Designing a minibinder against an aspartate/glutamate racemase family protein

The target is an aspartate/glutamate racemase family protein from Alphaproteobacteria.

Target sequence: MNAEARALERGGADLLILATNTMHKLADQMMAGVSVPLLHIADATAAAIRQKGLKNPGLMATAFTMEQAFYTDRLAAAGLCPLVPVAADRAGTHQIIYEELCRDIVNEDSRSRFVAIARRLAERGADCLILGCTEVGMLLDQGNVPVPVFDTTLVHCHAALTAALAG

Starting binder sequence: MSYRSVDELARLLRRPRHRKHMKRIVVIAPLNEYDEDFDNFVYFTFYFDDGRLVITRDDVRDLRRQ

The two are predicted to dock like this:
Amino acid sequence: MNAEARALERGGADLLILATNTMHKLADQMMAGVSVPLLHIADATAAAIRQKGLKNPGLMATAFTMEQAFYTDRLAAAGLCPLVPVAADRAGTHQIIYEELCRDIVNEDSRSRFVAIARRLAERGADCLILGCTEVGMLLDQGNVPVPVFDTTLVHCHAALTAALAG
Amino acid sequence: MSYRSVDELARLLRRPRHRKHMKRIVVIAPLNEYDEDFDNFVYFTFYFDDGRLVITRDDVRDLRRQ
């Protein structure tokens, strides 16, 4: 992991990105002593939110992502106050992702439930919503969420594009 | 396994752009979604060659050839 990052640096990599949120758990270990920058998905997302003057992102993702302090702590270290759904809503979100969306089943009743969860986050003070996995984005977008939406993959790729073209 | 970041970055970079000087981006992706240690991965290298986007896919084992 660290040896491979050093080999990629020696091979001429100018920027590293990790394709999944889960891989970012190991980013610090991977990049120890490596000079080529890693563009962390949580950092890119936090920067985009702050650039719009927002502070209180709601997070909808798998239970793994919503319940890991590592991910929310990284948003907090960037100056944000992340909110996750209450336990019942986290369980409902995870169940729909696992039982329906991972199987490419798009149920309109499930879309309505996701919209309701997003609205409850907004009522609790969320000023934007992070779509923390592809599956959530199958049901939610800017057209049905009452606050600005940040898709982590899109934000990450746009940040990578900007960094790659600077200079 | 689908690599949404790779697909999206490729889509963004294929838009009409005339830059010949782009940093080399490497996207690291797991071979197996169940590999929590990520000991096995593929990597994708994005760069422009003569104004055309090139994307290569390589296995972690290819890094030992350098």

All structures and binding effects here are computed rather than measured, and they may be mistaken.

What does changing the binder's Ser5 to Thr and Val27 to Phe do to binding? It is predicted to weaken it, so the starting design remains the reference, the best design so far. In the first helix, position 5 trades a hydrogen bond to the backbone of target Ala19 for contact with Cys157, and binder Arg4 loses its salt bridge to target Asp151. Phe27, on the first strand, meets the same target residues as valine, Ile17 and Ala19. The lost polar bonds may explain the decline.

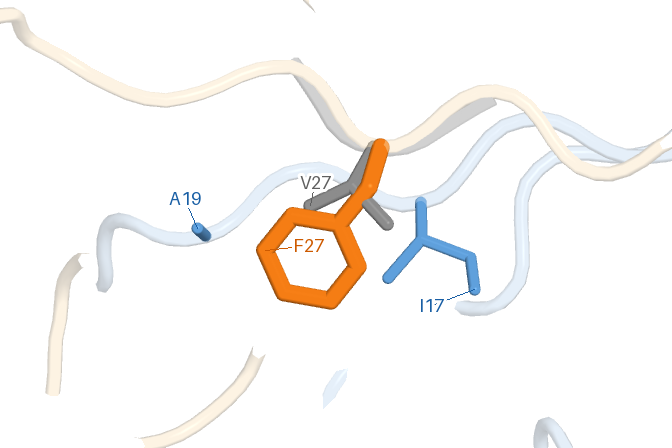
Val27 to Phe, with the old side chain gray, the new one orange, and target Ile17 and Ala19 blue. These views use one predicted model apiece and draw its polar contacts as dashes; the text goes by what most predictions agree on, which may be fewer bonds.

Would Lys23 to Gly, Ile25 to Phe, Glu36 to Gln and Leu63 to Glu compromise the binder's hold? Yes, the predicted hold is far weaker. Loop residue 23 and strand residue 25 both let go of target Ala164, costing a backbone hydrogen bond, and the binder shifts. In the second helix, Glu63 abandons target Glu4, Ala7 and Leu8, plausibly because a charge suits this partly nonpolar patch poorly. Loop position 36 has no lasting contact either way.

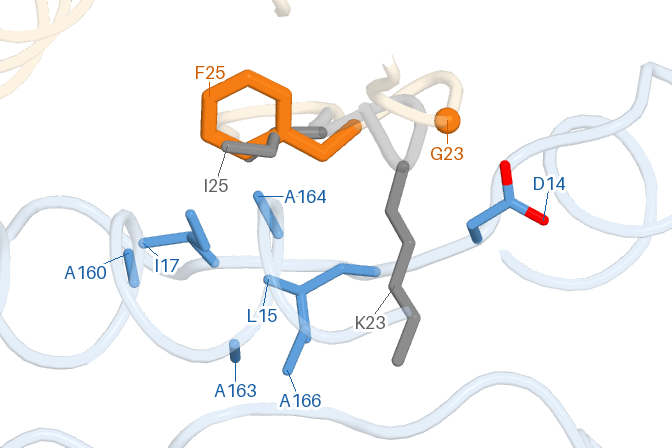
Ile25 to Phe and Lys23 to Gly, with target Asp14, Leu15 and Ala164.

In which direction do Ala29 to Val and Glu36 to Pro shift affinity? Predicted affinity rises, and this design becomes the reference. Val29, on the first strand, only grazes target Ala19, while Pro36 now brushes target Met23 and Leu26. Proline may steady its loop, but such light contacts do not clearly explain the gain.

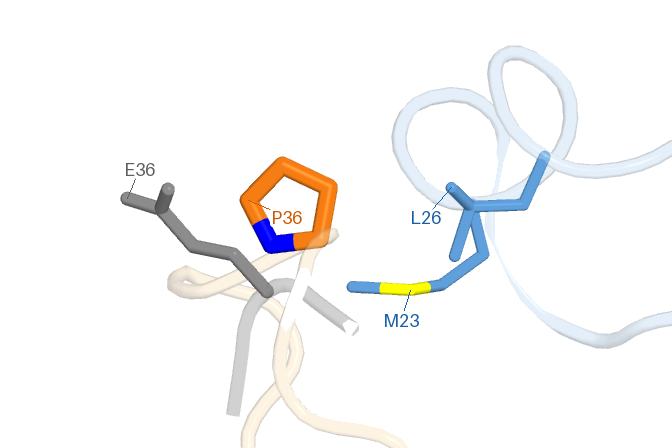
Glu36 to Pro, with target Met23 and Leu26.

What do Glu8 to Phe, Phe41 to Thr and Leu63 to Lys do to binding? They weaken predicted binding greatly and are dropped. Phe8, in the first helix, keeps target Leu154 and Cys157 and adds His158. However, the small Thr41 on the second strand loses target Met1, and Lys63 loses target Glu4 and Leu8. Both charges tried at position 63 come away from the target, suggesting that it needs a nonpolar side chain.

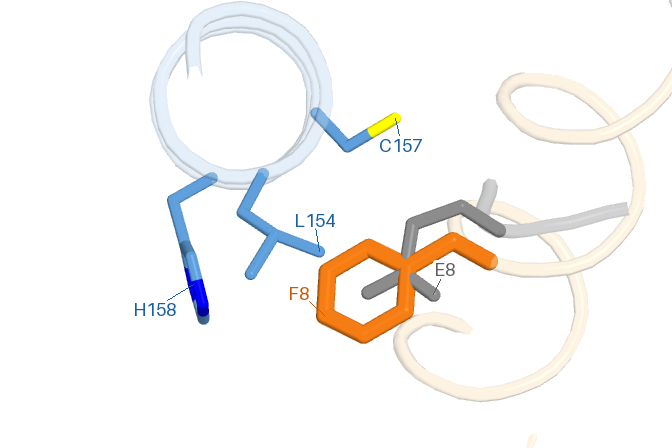
Glu8 to Phe, with target Leu154, Cys157 and His158.

Would Arg4 to Asn, Leu12 to Ala and Glu33 to Gln loosen the hold? Yes, it is expected to loosen, and the reference stands. Asn4 hydrogen-bonds to target Thr134 but lacks arginine's reach and charge, giving up Thr153 and the Asp151 salt bridge. Along the same helix, Leu12 rests against target Cys157, His158 and Leu161, whereas alanine scarcely reaches Leu161. Loop residue 33 also eases off target Thr20. Any of these losses could contribute.

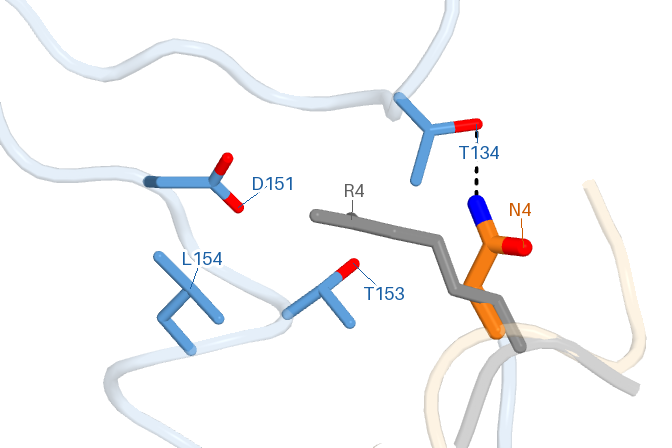
Arg4 to Asn, with target Thr134, Asp151 and Thr153.

Which way does affinity move with Leu9 to Ile, Arg24 to Ser, Val26 to Ala and Val27 to Arg? Predicted affinity falls steeply, leaving the reference unchanged. The variant cannot be placed reliably on the target. In the reference, helix residue Leu9 is peripheral, but Arg24 and Val26 pair their backbones with target Asp14, Leu15 and Ile17. Val26 also lies against target Leu8 and Leu16, and Val27 against Ile17. Shrinking one valine and putting a charge in place of the other may undermine this strand pairing.

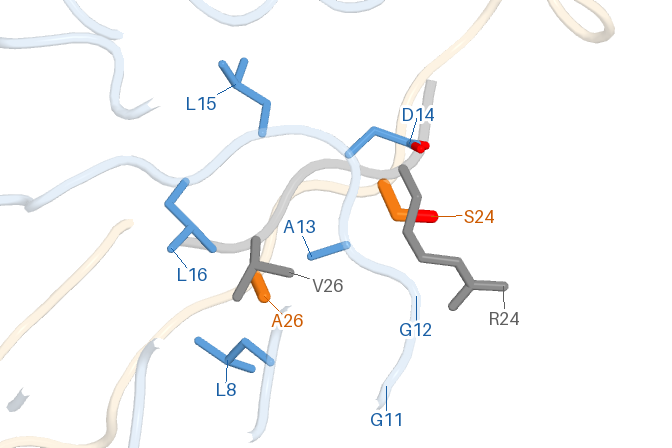
Arg24 to Ser and Val26 to Ala, with target Leu8, Asp14, Leu15 and Leu16.

What happens to binding with Glu8 to Pro and Glu33 to Ser? It is computed to be much weaker, so neither is kept. In the reference, Glu8 contacts target Leu154 and Cys157, and Glu33 contacts target Thr20, but the variant has no dependable bound arrangement to compare. Proline cannot donate a backbone hydrogen bond and may disrupt the first helix, although this step does not isolate it.

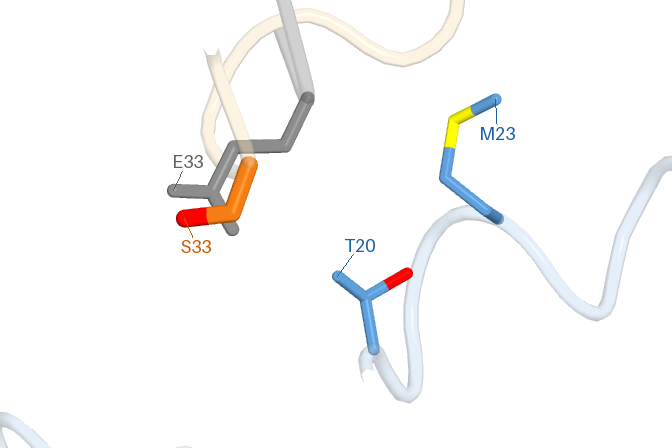
Glu33 to Ser, with target Thr20 and Met23.

Would Ser2 to Ala and Ser5 to His compromise the hold? Probably not; the predicted hold stays about the same, as does the reference. Loop position 2 loses only a glancing contact. His5 turns serine's faint contacts with target Ala19, Thr153 and Cys157 into close packing and hydrogen-bonds to His156. Extra contacts, then, need not improve a design.

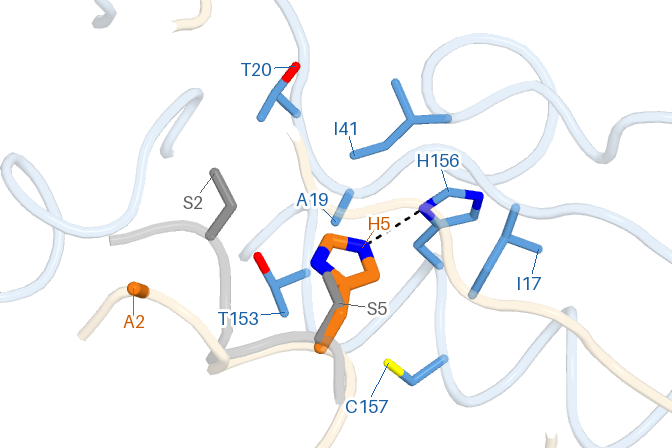
Ser5 to His and Ser2 to Ala, with target Ala19, Thr153, His156 and Cys157.

In which direction do Ser5 to His, Asp7 to Leu, Asp50 to Asn and Leu63 to Val shift affinity? It is predicted to rise, and all four enter the reference. His5 repeats its contacts from the previous step, and Val63, still nonpolar, keeps target Glu4 and Leu8. Binder Gln66 gains a hydrogen bond to target Arg10. Helix position 7 and loop position 50 stay clear of the target, though each sheds a negative charge. No single substitution can take the credit.

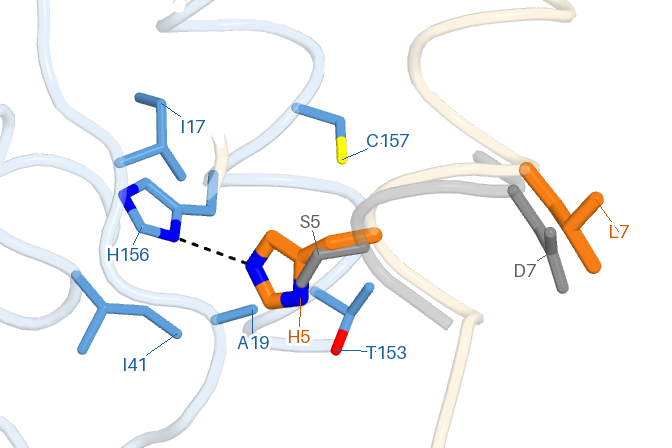
Ser5 to His and Asp7 to Leu, with target Ala19, Thr153, His156 and Cys157.

What do Val26 to Phe and Asp35 to Phe do to binding? They sharply weaken modelled binding and are set aside. Phe26 preserves the backbone pairing and adds target Ala13, but binder Arg24 stops packing against target Gly12 and Ala13. Loop residue 35 loses its slight touch on target Met23. The ring at 26 may be too bulky, though the contacts hardly account for so large a drop.

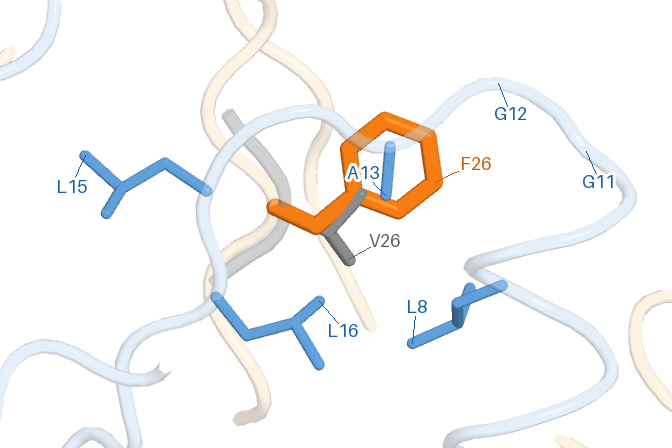
Val26 to Phe, with target Leu8, Ala13 and Leu16.

Would changing the binder's Met1 to Gly, Ser2 to Ala and Phe41 to Leu compromise its hold? That is unlikely; the hold is predicted to tighten, making this the reference. Leu41 settles against target Met23, whereas phenylalanine meets the target's Met1. Binder His5 and Val29 engage target Ala19 more fully, and Ile25 gains target Ala160. The first two binder residues make little contact, so a better nonpolar fit at 41 is a plausible but unproven cause.

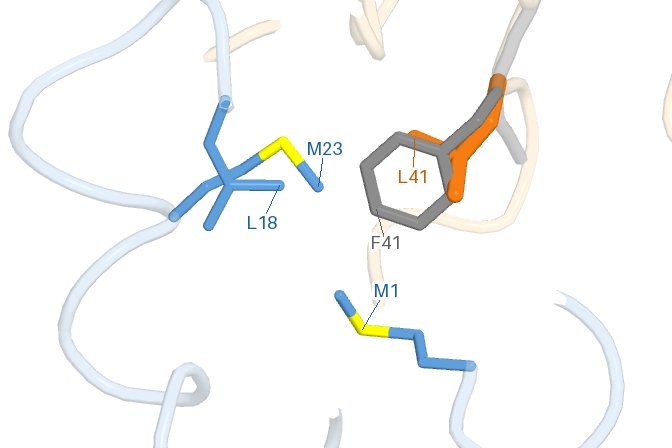
Phe41 to Leu, with target Met1, Leu18 and Met23.

Which way do Leu12 to Phe, Met22 to Arg and Arg64 to Gln move affinity? Computed affinity drops, and the reference is retained. Phe12 keeps leucine's partners, but loop residue 22 leaves target Ala164, and nearby binder Arg19 loses target Leu165. In the second helix, Gln64 offers target Glu4 a hydrogen bond in place of a salt bridge. The looser loop and lost charge pair may both matter.

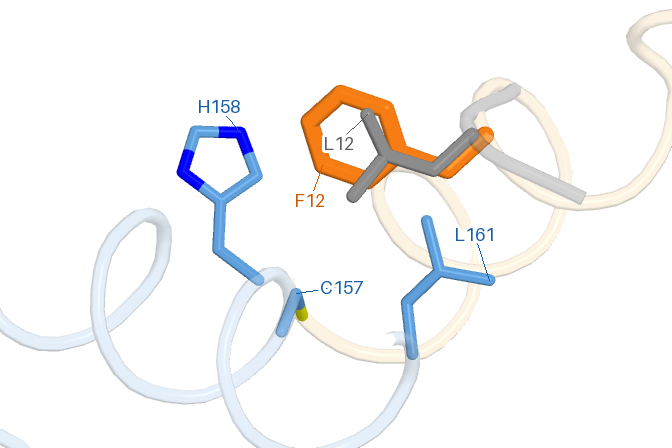
Leu12 to Phe, with target Cys157, His158 and Leu161.

How do Phe38 to Leu and Tyr43 to Met affect binding? They are predicted to weaken it severely and are not carried forward. The loop's Phe38 covers target Thr22, Met23 and Leu26, while leucine sits instead against Leu26, Gln29 and Met30. On the second strand, Met43 keeps target Leu8 but loses Glu4. Broad aromatic rings may fit these surfaces better, though the two effects cannot be separated.

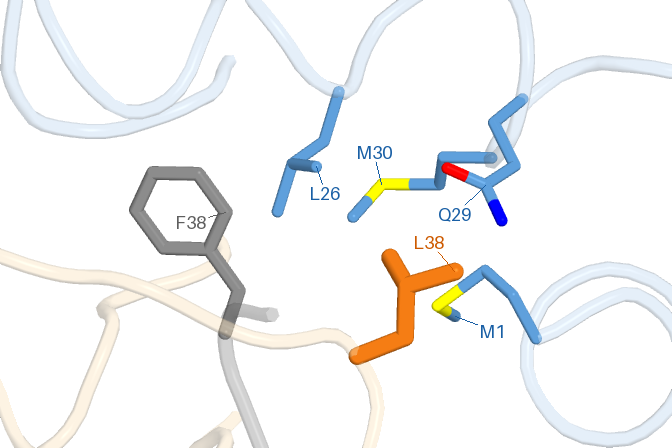
Phe38 to Leu, with the old binder overlaid on the new pose beside target Leu26, Gln29 and Met30.

Would Ile25 to Tyr, Arg64 to Glu and Gln66 to Glu loosen the hold? Yes, the expected loss is large, and the reference stays. Tyr25 keeps isoleucine's partners and adds a hydrogen bond to the backbone of target Ala164, but binder Leu13 and Arg19 lose target Leu161 and Leu165, respectively. Glu64 forfeits the salt bridge to target Glu4 and may repel it, while terminal Glu66 loses the hydrogen bond to target Arg10.

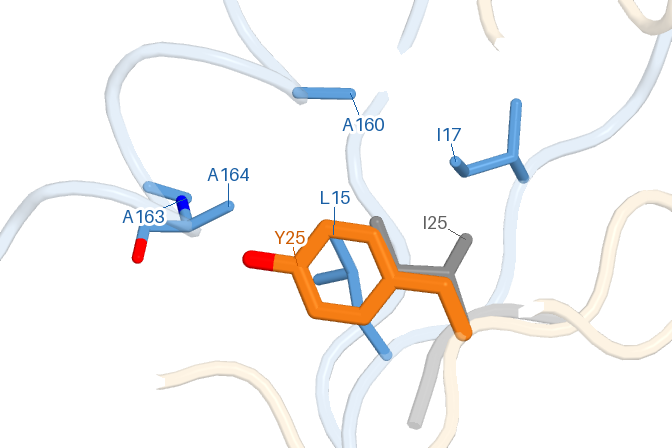
Ile25 to Tyr, with target Leu15, Ala160 and Ala164.

In which direction do Arg4 to Asp, Val26 to Thr, Ile28 to Thr and Val60 to Thr shift affinity? The predicted shift is downward, so none is kept. Asp4 loses target Thr153 and the Asp151 salt bridge. The strand threonines keep their backbone bonds, but Thr26 loses target Leu16 and Thr28 loses target Met30, suggesting that backbone pairing needs nonpolar support. Thr60, in the second helix, still meets target Glu4.

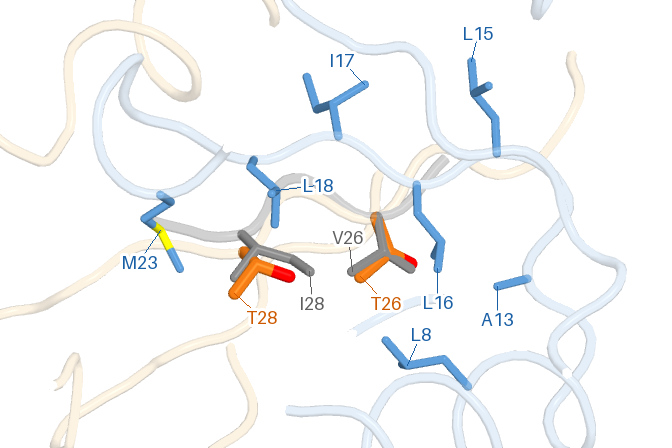
Ile28 to Thr and Val26 to Thr, with target Leu8, Leu16, Ile17 and Leu18.

What do His5 to Ile and Glu8 to Trp do to binding? Nothing notable; predicted binding holds steady, and the reference is unchanged. Ile5 lacks histidine's hydrogen bonds but still touches target Ala19, His156 and Cys157. Trp8, like glutamate, lies against target Leu154 and Cys157. Binder Leu9 gains packing as Leu12 loses some, so the positions may be tolerant or the effects may cancel.

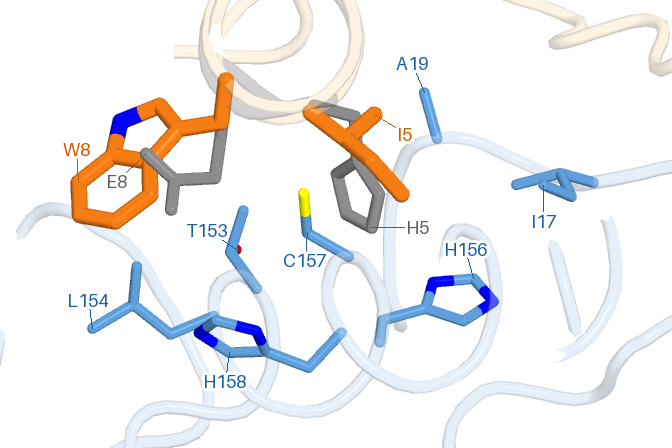
His5 to Ile and Glu8 to Trp, with target Ala19, Leu154, His156 and Cys157.

The best design overall is predicted to bind far better than the start, with a confidently modelled interface. It carries Met1 to Gly, Ser2 to Ala, Ser5 to His, Asp7 to Leu, Ala29 to Val, Glu36 to Pro, Phe41 to Leu, Asp50 to Asn and Leu63 to Val.

Final binder sequence: GAYRHVLELARLLRRPRHRKHMKRIVVIVPLNEYDPDFDNLVYFTFYFDNGRLVITRDDVRDVRRQ

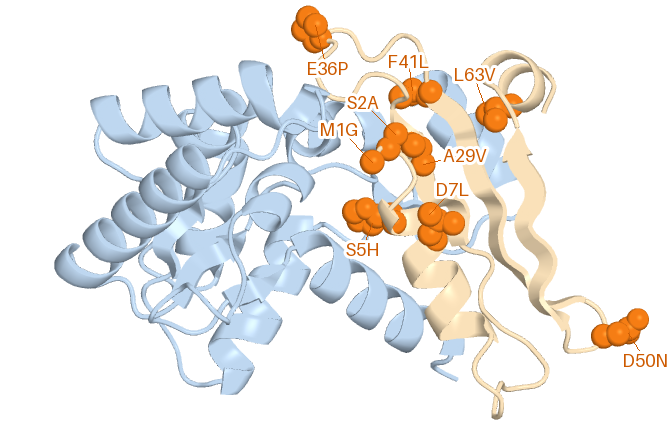
The final complex, with the target pale blue, the binder pale orange and side chains that differ from the start as orange spheres.

The predictions favor a binder whose residues 24 to 28 pair backbones with target residues 14 to 19, supported by aliphatic side chains at 25 to 28. On the binder's first helix, they favor Arg4 opposite target Asp151 and Leu12 against target Cys157, His158 and Leu161, with more freedom at 5 and 8. Elsewhere they favor aromatic residues at 38 and 43, leucine at 41, a nonpolar residue at 63 beside target Leu8, and Arg64 opposite target Glu4.

Because substitutions come in groups, each preference is an inference. With that caution, the predictions argue against aromatic, polar or very small side chains at binder positions 25 to 28, proline within the first helix, a charge at 63, and the loss of either salt bridge.